The surface this nanobody covered was a mostly helical patch near the N-terminus of its target, the lichenan-specific phosphotransferase enzyme IIA component from Bacillota. Two stretches of helix presented a mix of acidic, polar and greasy side chains. All structures and binding outcomes described here were computed, and none was measured in a laboratory.

Target sequence: MSIETISMQLIVNSGDAKSQAMEAIQSAKNGKIAEARAQIDKAGEYLTEAHRFQTEIIQEEADGNIKNMSVLLAHAQDHLMSAIMIIDIAKEFIDLYEKFFKNKEEGK

Starting nanobody: QVQLQESGGGLVQAGGSLRLSCAASGSTVSTNRMTWYRQAPGKQREWVATMALSGSLYYASSVEGRFTLSRDNAKNTVYLQMNSLKPEDTAVYYCNLFEKGEGYWGQGTQVTVSS

In silico complex, binder last:
């Protein structure tokens, strides 16, 4: 698989993971905590697929097929890192909204 | 069960056009990532184009500007419009749907571009 193809797959899977994580935050904001957690699980599936392509990059580097870091490959790494971060942050927002709605239900 | 059916392949002269279709059942094209791949004889499967969940469109550099993705949600179908075809585009074209960590594949449709 070419470096271009692997890089684009990293970008697409990271983007889909971020999209699902952002939808999860919106669901939690609306009090739909179970739905938010299901959306985070779906984001995790896309992140897992992105990591598979990251493993392929590592293999290509080990095989000597990556001579220089291209702008496209660097951009793909940025997308992967941001997806990891956004999922972690989204989980914290879900926990926050869950506590908020529990306190509101209990009159706090 | 998810099933994909590609169609629209055929023999075409260089410079011509074809429109490939990928009809899905058992899942929805509008809520899942849809990807086209192709495989020429004796070569590895090559990524062609992707429609992401957001609706963003991505193309391999070899087809950018010549191929266009679109979707008809009512028909649960994704299309690949292929213009300015070259002999190098000759391959079996496969549609892929990614859902719940699994990739589902169609049987492919043959595209042959003669010079």
């Amino acid at each position: 698989m070419s470096i271009e193809t692997i890089s684009m797959q990293l970008i697409v899977n990271s983007g889909d993971a971020k999209s699902q994580a952002m939808e999860a935050i919106q669901s939690a904001k609306n009090g739909k905590i179970a739905e938010a957690r299901a959306q985070i699980d779906k984001a995790g599936e896309y992140l897992t697929e992105a990591h598979r392509f990251q493993t392929e990059i590592i293999q290509e580097e080990a095989d000597g097929n990556i001579k220089n870091m291209s702008v496209l490959l660097a951009h793909a790494q940025d997308h992967l890192m941001s997806a990891i971060m956004i999922i972690d942050i989204a989980k914290e927002f879900i926990d926050l909204y869950e506590k908020f709605f529990k306190n509101k239900e209990e009159g706090k | 069960q998810v099933q994909l059916q590609e169609s629209g392949g055929g023999l075409v002269q260089a410079g011509g056009s074809l429109r490939l279709s990928c009809a899905a059942s058992g899942s929805t094209v509008s809520t899942n990532r849809m990807t086209w791949y192709r495989q020429a004889p004796g070569k590895q499967r090559e990524w062609v184009a992707t429609m992401a969940l957001s609706g963003s469109l991505y193309y391999a550099s070899s087809v950018e500007g010549r191929f266009t993705l679109s979707r008809d949600n009512a028909k649960n179908t994704v299309y690949l419009q292929m213009n300015s075809l070259k002999p190098e585009d000759t391959a079996v074209y496969y549609c892929n749907l990614f859902e719940k960590g699994e990739g589902y594949w169609g049987q492919g449709t043959q595209v042959t571009v003669s010079s």

Residues are numbered sequentially along each chain, without an antibody numbering scheme. At the start, the nanobody's CDR1 residue R33 reached the target's V12, N13 and D16. From CDR2, L53 lay against target D16, Q20 and Y46, and Y58 against M8 and V12. In CDR3, F98 met target Y46 and E49, while framework residues W47 and S61 touched target M8 and E4, respectively. Each round changed the incumbent, the best nanobody so far.

Round 1 tried L53->V, which scored below the starting design. Leucine had rested against target D16, Q20 and Y46, with a backbone hydrogen bond to D16. The valine variant could not be placed reliably, perhaps because a shorter side chain, branched near the backbone, fitted that space poorly.

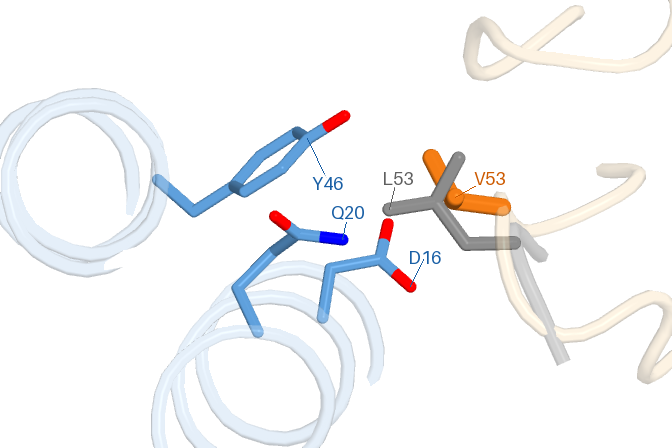
L53->V beside target D16, Q20 and Y46, with the old side chain in gray, the new one in orange and target residues in blue. Throughout, dashed lines are the polar contacts of just the one model drawn; some don't hold up in repeat predictions, and the text doesn't count them.

R33->L, in round 2, scored below the incumbent. Arginine had supplied a hydrogen bond to target N13 and a salt bridge to D16. Leucine's side chain can make neither, which may explain why no dependable binding geometry emerged.

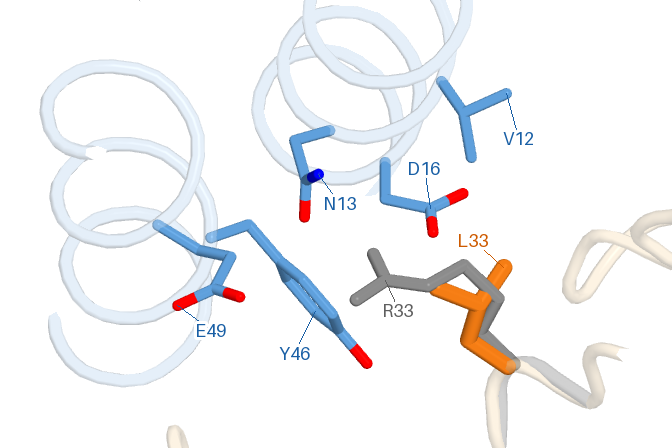
R33->L, laid onto the earlier design's pose, with target V12, N13, D16, Y46 and E49.

In round 3, F98->L scored below the incumbent. The phenylalanine ring had leaned on target Y46 and E49, and without it the model of the complex was uncertain. Leucine is also hydrophobic, but probably offered too little flat surface.

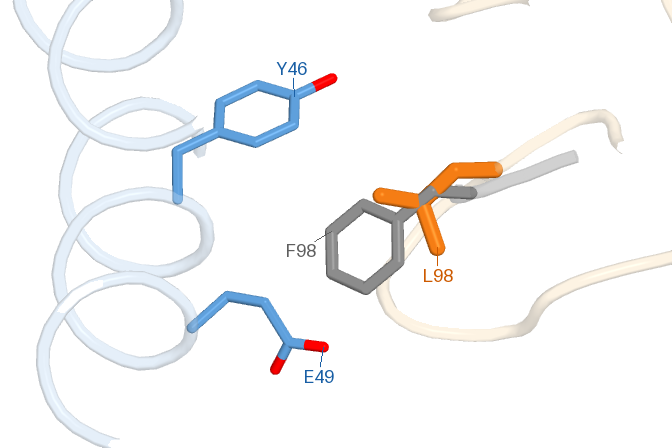
F98->L next to target Y46 and E49.

Round 4 made the change R33->K and scored far above the incumbent. Lysine gave up the salt bridge to target D16 but kept the contacts with V12 and N13. It added a hydrogen bond to Q9 and met Y46 through both packing and a backbone hydrogen bond. Elsewhere, nanobody T50 bonded to target Q9, L53 reached K42, and S54 gained a backbone hydrogen bond to D16. The slimmer tip seemed to let the surrounding residues settle closer, and K33 was carried forward.

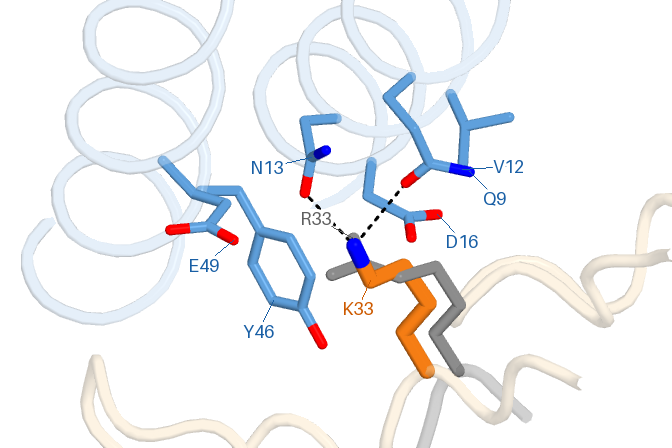
R33->K among target Q9, V12, N13, D16, Y46 and E49.

Round 5 paired K33->R with A52->N in CDR2, and the result scored far below the incumbent. Lysine's network was removed, an alanine that only grazed target V12 and D16 was enlarged, and no trustworthy pose remained. Restoring arginine undid the previous gain, so asparagine's share of the loss was unclear.

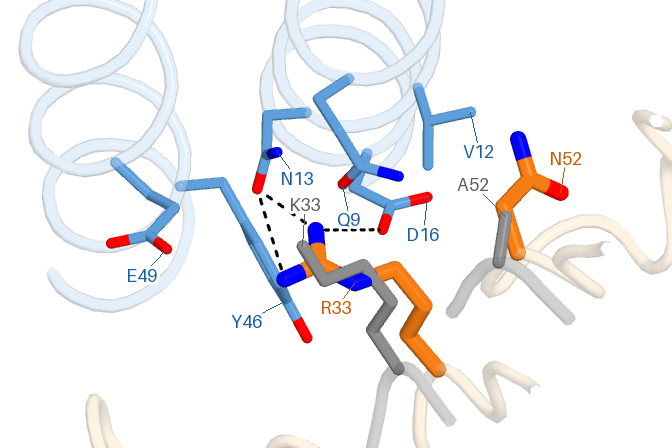
The K33->R and A52->N changes near target Q9, V12, N13, D16, Y46 and E49.

With S54->T in CDR2, the round 6 design scored above the incumbent and replaced it. Serine and threonine made the same backbone hydrogen bond to target D16, so the contacts did not explain the gain. Threonine's extra methyl group may have steadied the loop.

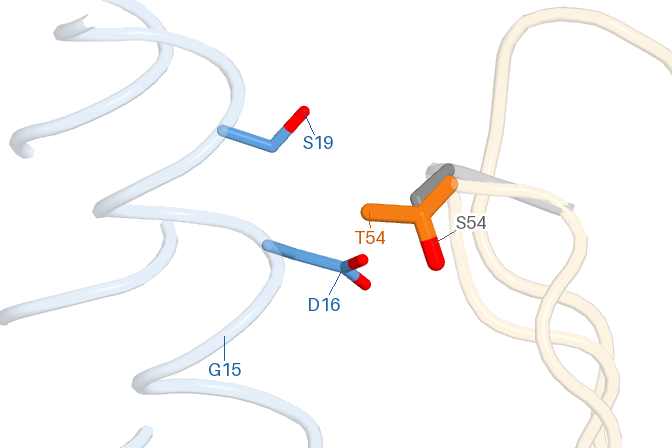
S54->T alongside target G15, D16 and S19.

Round 7 applied K33->R alone, which scored far below the incumbent. Lysine had been bonding to target Q9, N13 and Y46, whereas the arginine variant found no convincing placement. Both residues are positive, so the difference probably lay in the size and bonding geometry of arginine's broad tip.

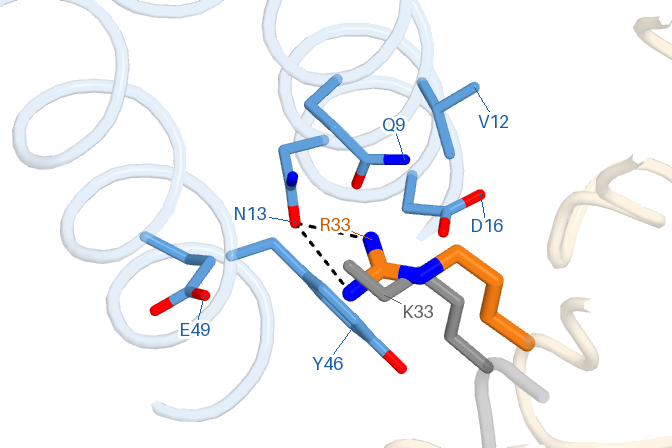
K33->R with target Q9, V12, N13, D16, Y46 and E49.

Y58->F and the CDR3 change K100->T came together in round 8 and scored far below the incumbent. Tyrosine had covered target M8 and V12, and K100 had a backbone hydrogen bond to E45. The new complex was too uncertain to read, so the loss could not be assigned to either the missing hydroxyl or the altered loop.

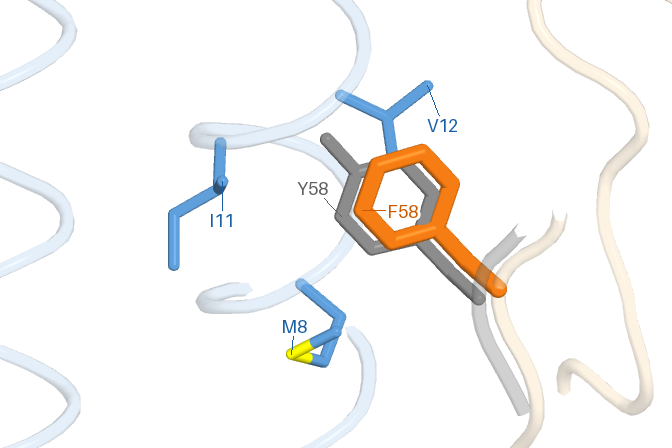
Y58->F beside target M8, I11 and V12.

Round 9 combined A52->S with Y58->L, scoring far below the incumbent. Serine brushed target V12 and D16 as alanine had, and leucine still lay on M8 and V12. However, nanobody T54 lost its backbone hydrogen bond to D16. That suggested a shift in CDR2, which either change might have caused.

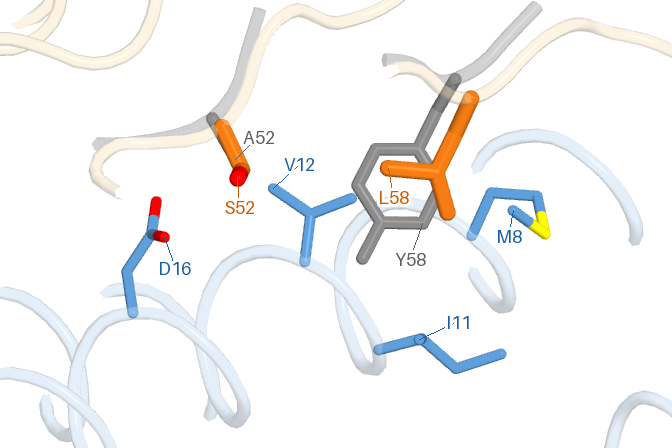
Y58->L and A52->S with target M8, I11, V12 and D16.

The round 10 change, K33->D, scored far below the incumbent. Lysine's bonds to target Q9, N13 and Y46 gave way to an unresolved pose. Aspartate is short and negative, so it probably lacked the reach and may have been repelled by target D16 and E49.

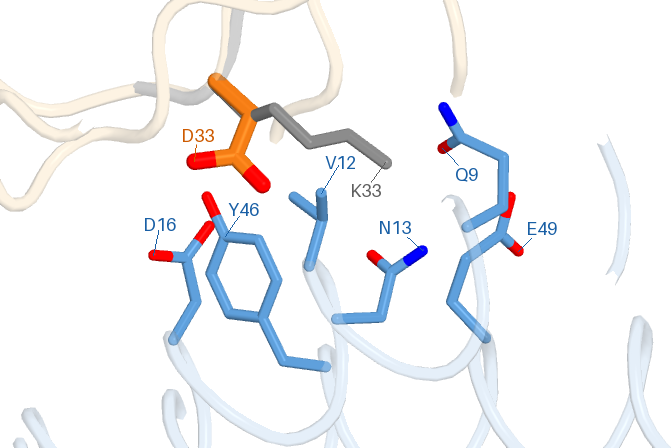
K33->D, laid onto the earlier design's pose, with target Q9, V12, N13, D16, Y46 and E49.

In round 11, L53->I together with F98->M scored far below the incumbent. L53 had nestled against target D16, Q20, K42 and Y46, and F98 against E45, Y46 and E49. Both replacements were hydrophobic, yet the nanobody could no longer be positioned with confidence. Shape seemed to matter around Y46, though the two effects could not be separated.

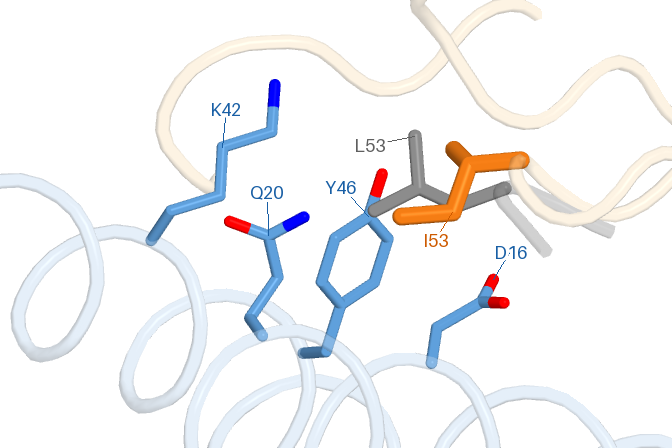
L53->I next to target D16, Q20, K42 and Y46.

Round 12 brought K33->Q, which scored below the incumbent. Glutamine's neutral amide bonded to target N13 and D16, and the side chain still lay against Y46. Lysine's hydrogen bonds to Q9 and Y46 were gone, though, as were nanobody T50's bond to Q9 and F98's contact with E45. Those losses probably outweighed the new bond.

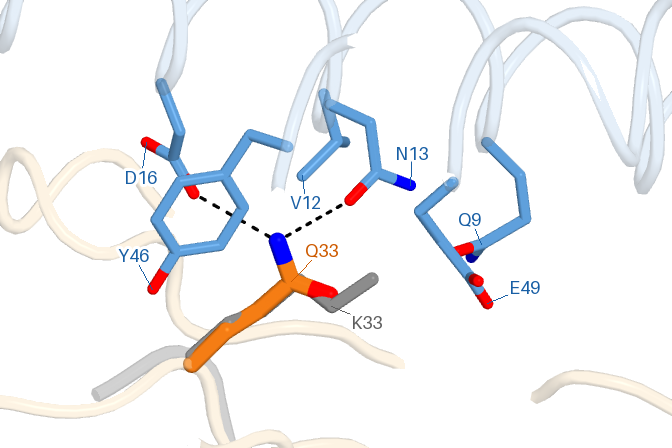
K33->Q among target Q9, V12, N13, D16, Y46 and E49.

For round 13, K33->R was joined by L57->A in CDR2, and the pair scored far below the incumbent. L57 had no lasting contact with the target, and the variant yielded no credible pose. Arginine alone had already done similar damage, so little could be learned about the alanine.

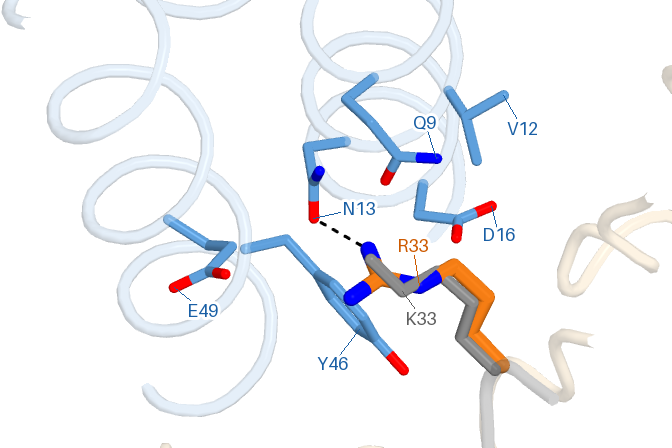
K33->R shown against target Q9, V12, N13, D16, Y46 and E49.

G103->R in CDR3, the round 14 change, scored far below the incumbent. Glycine had made no steady contact. Arginine formed a salt bridge with target E49, but also came close to the target's positively charged R52. That repulsion may have cost more than the bridge returned.

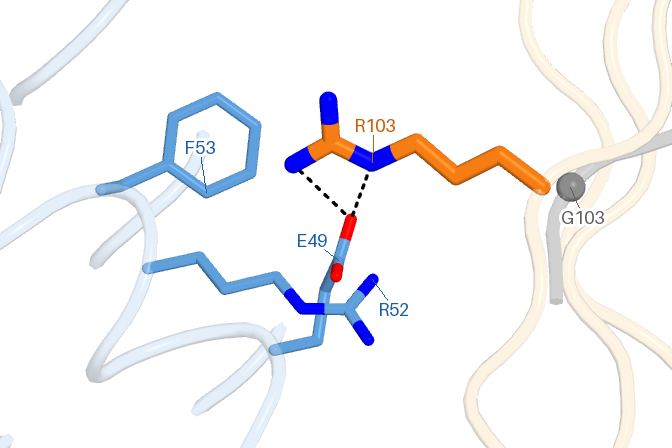
G103->R near target E49, R52 and F53.

Round 15 put K33->Q and G103->R together, and this design scored above the incumbent. Q33 again bonded to target N13 and D16 and rested on Y46, replacing lysine's network. R103 formed its salt bridge with E49, this time without the close approach to target R52. Each change had lost on its own against this same incumbent, so the gain belonged to the pair. Perhaps glutamine allowed a slightly different seating, or removing one positive charge made another easier to accommodate. Both changes were kept.

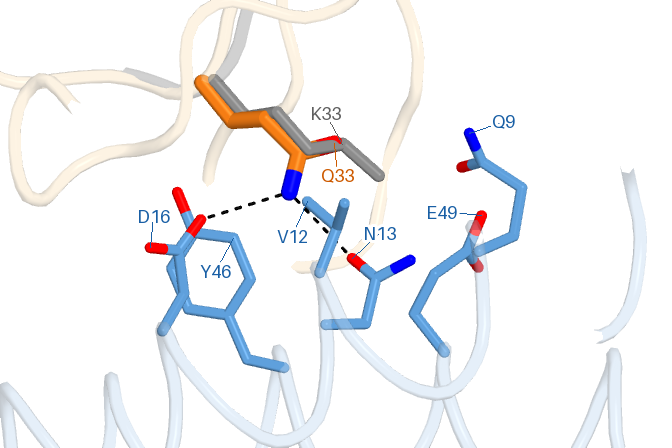
K33->Q with target Q9, V12, N13, D16, Y46 and E49 around it.

In round 16, F98->L scored below the new incumbent. Leucine still touched target Y46 and E49 but no longer reached E45, and nanobody Q33 lost its packing against Y46. The ring apparently covered more surface and helped hold nearby residues in place.

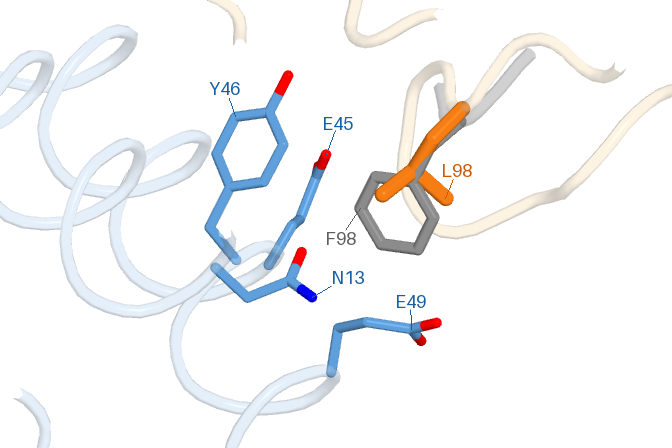
F98->L beside target N13, E45, Y46 and E49.

Round 17 tested Q33->R, which scored far below the incumbent. Glutamine's bonds to target N13 and D16 and its contact with Y46 were exchanged for a complex with no reliable geometry. Arginine had been accommodated in the starting design, but its bulk seemed a poorer fit than either lysine or glutamine.

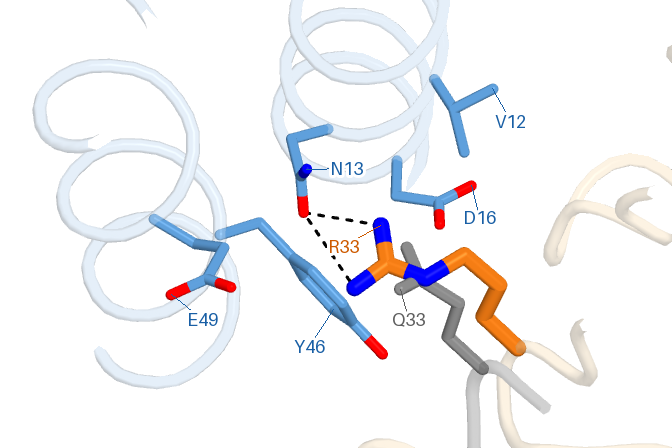
Q33->R with target V12, N13, D16, Y46 and E49.

The best design overall came from round 15 and carried R33->Q, S54->T and G103->R. It scored far above the start, with a moderately confident predicted interface.

Final nanobody: QVQLQESGGGLVQAGGSLRLSCAASGSTVSTNQMTWYRQAPGKQREWVATMALTGSLYYASSVEGRFTLSRDNAKNTVYLQMNSLKPEDTAVYYCNLFEKGERYWGQGTQVTVSS

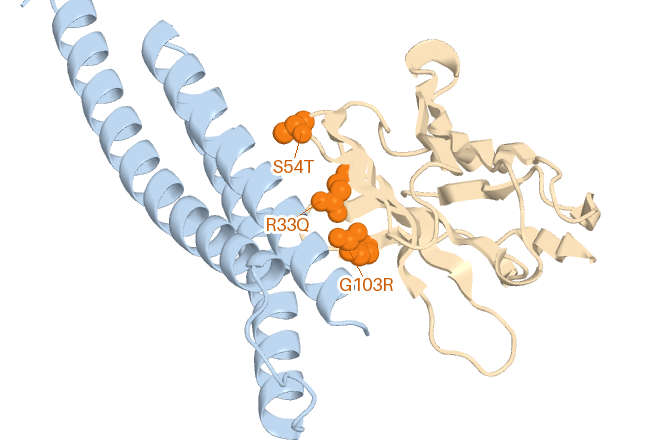
The whole final complex, with the target in pale blue, the nanobody in pale orange and side chains that differ from the start as orange spheres.

For this target, the predictions favored a fairly long, slim hydrogen-bond donor at nanobody position 33, facing target N13 and Y46. That meant lysine, or glutamine when paired with R103 reaching target E49. They also favored leucine at 53 and an aromatic ring at 98, both against target Y46, and threonine over serine at 54, beside D16. Y58 over target M8 and V12 stayed throughout, though it was never changed alone. W47 on target T5 and M8, S61 on E4, and backbone bonds from T31 to K42 and K100 to E45 completed the modelled interface.

The predictions argued against arginine, leucine or aspartate at 33, valine at 53, leucine at 98, and a positive charge at 103 that crowded target R52. Keeping a residue's charge or hydrophobicity was often not enough, and the value of a change could depend on what accompanied it.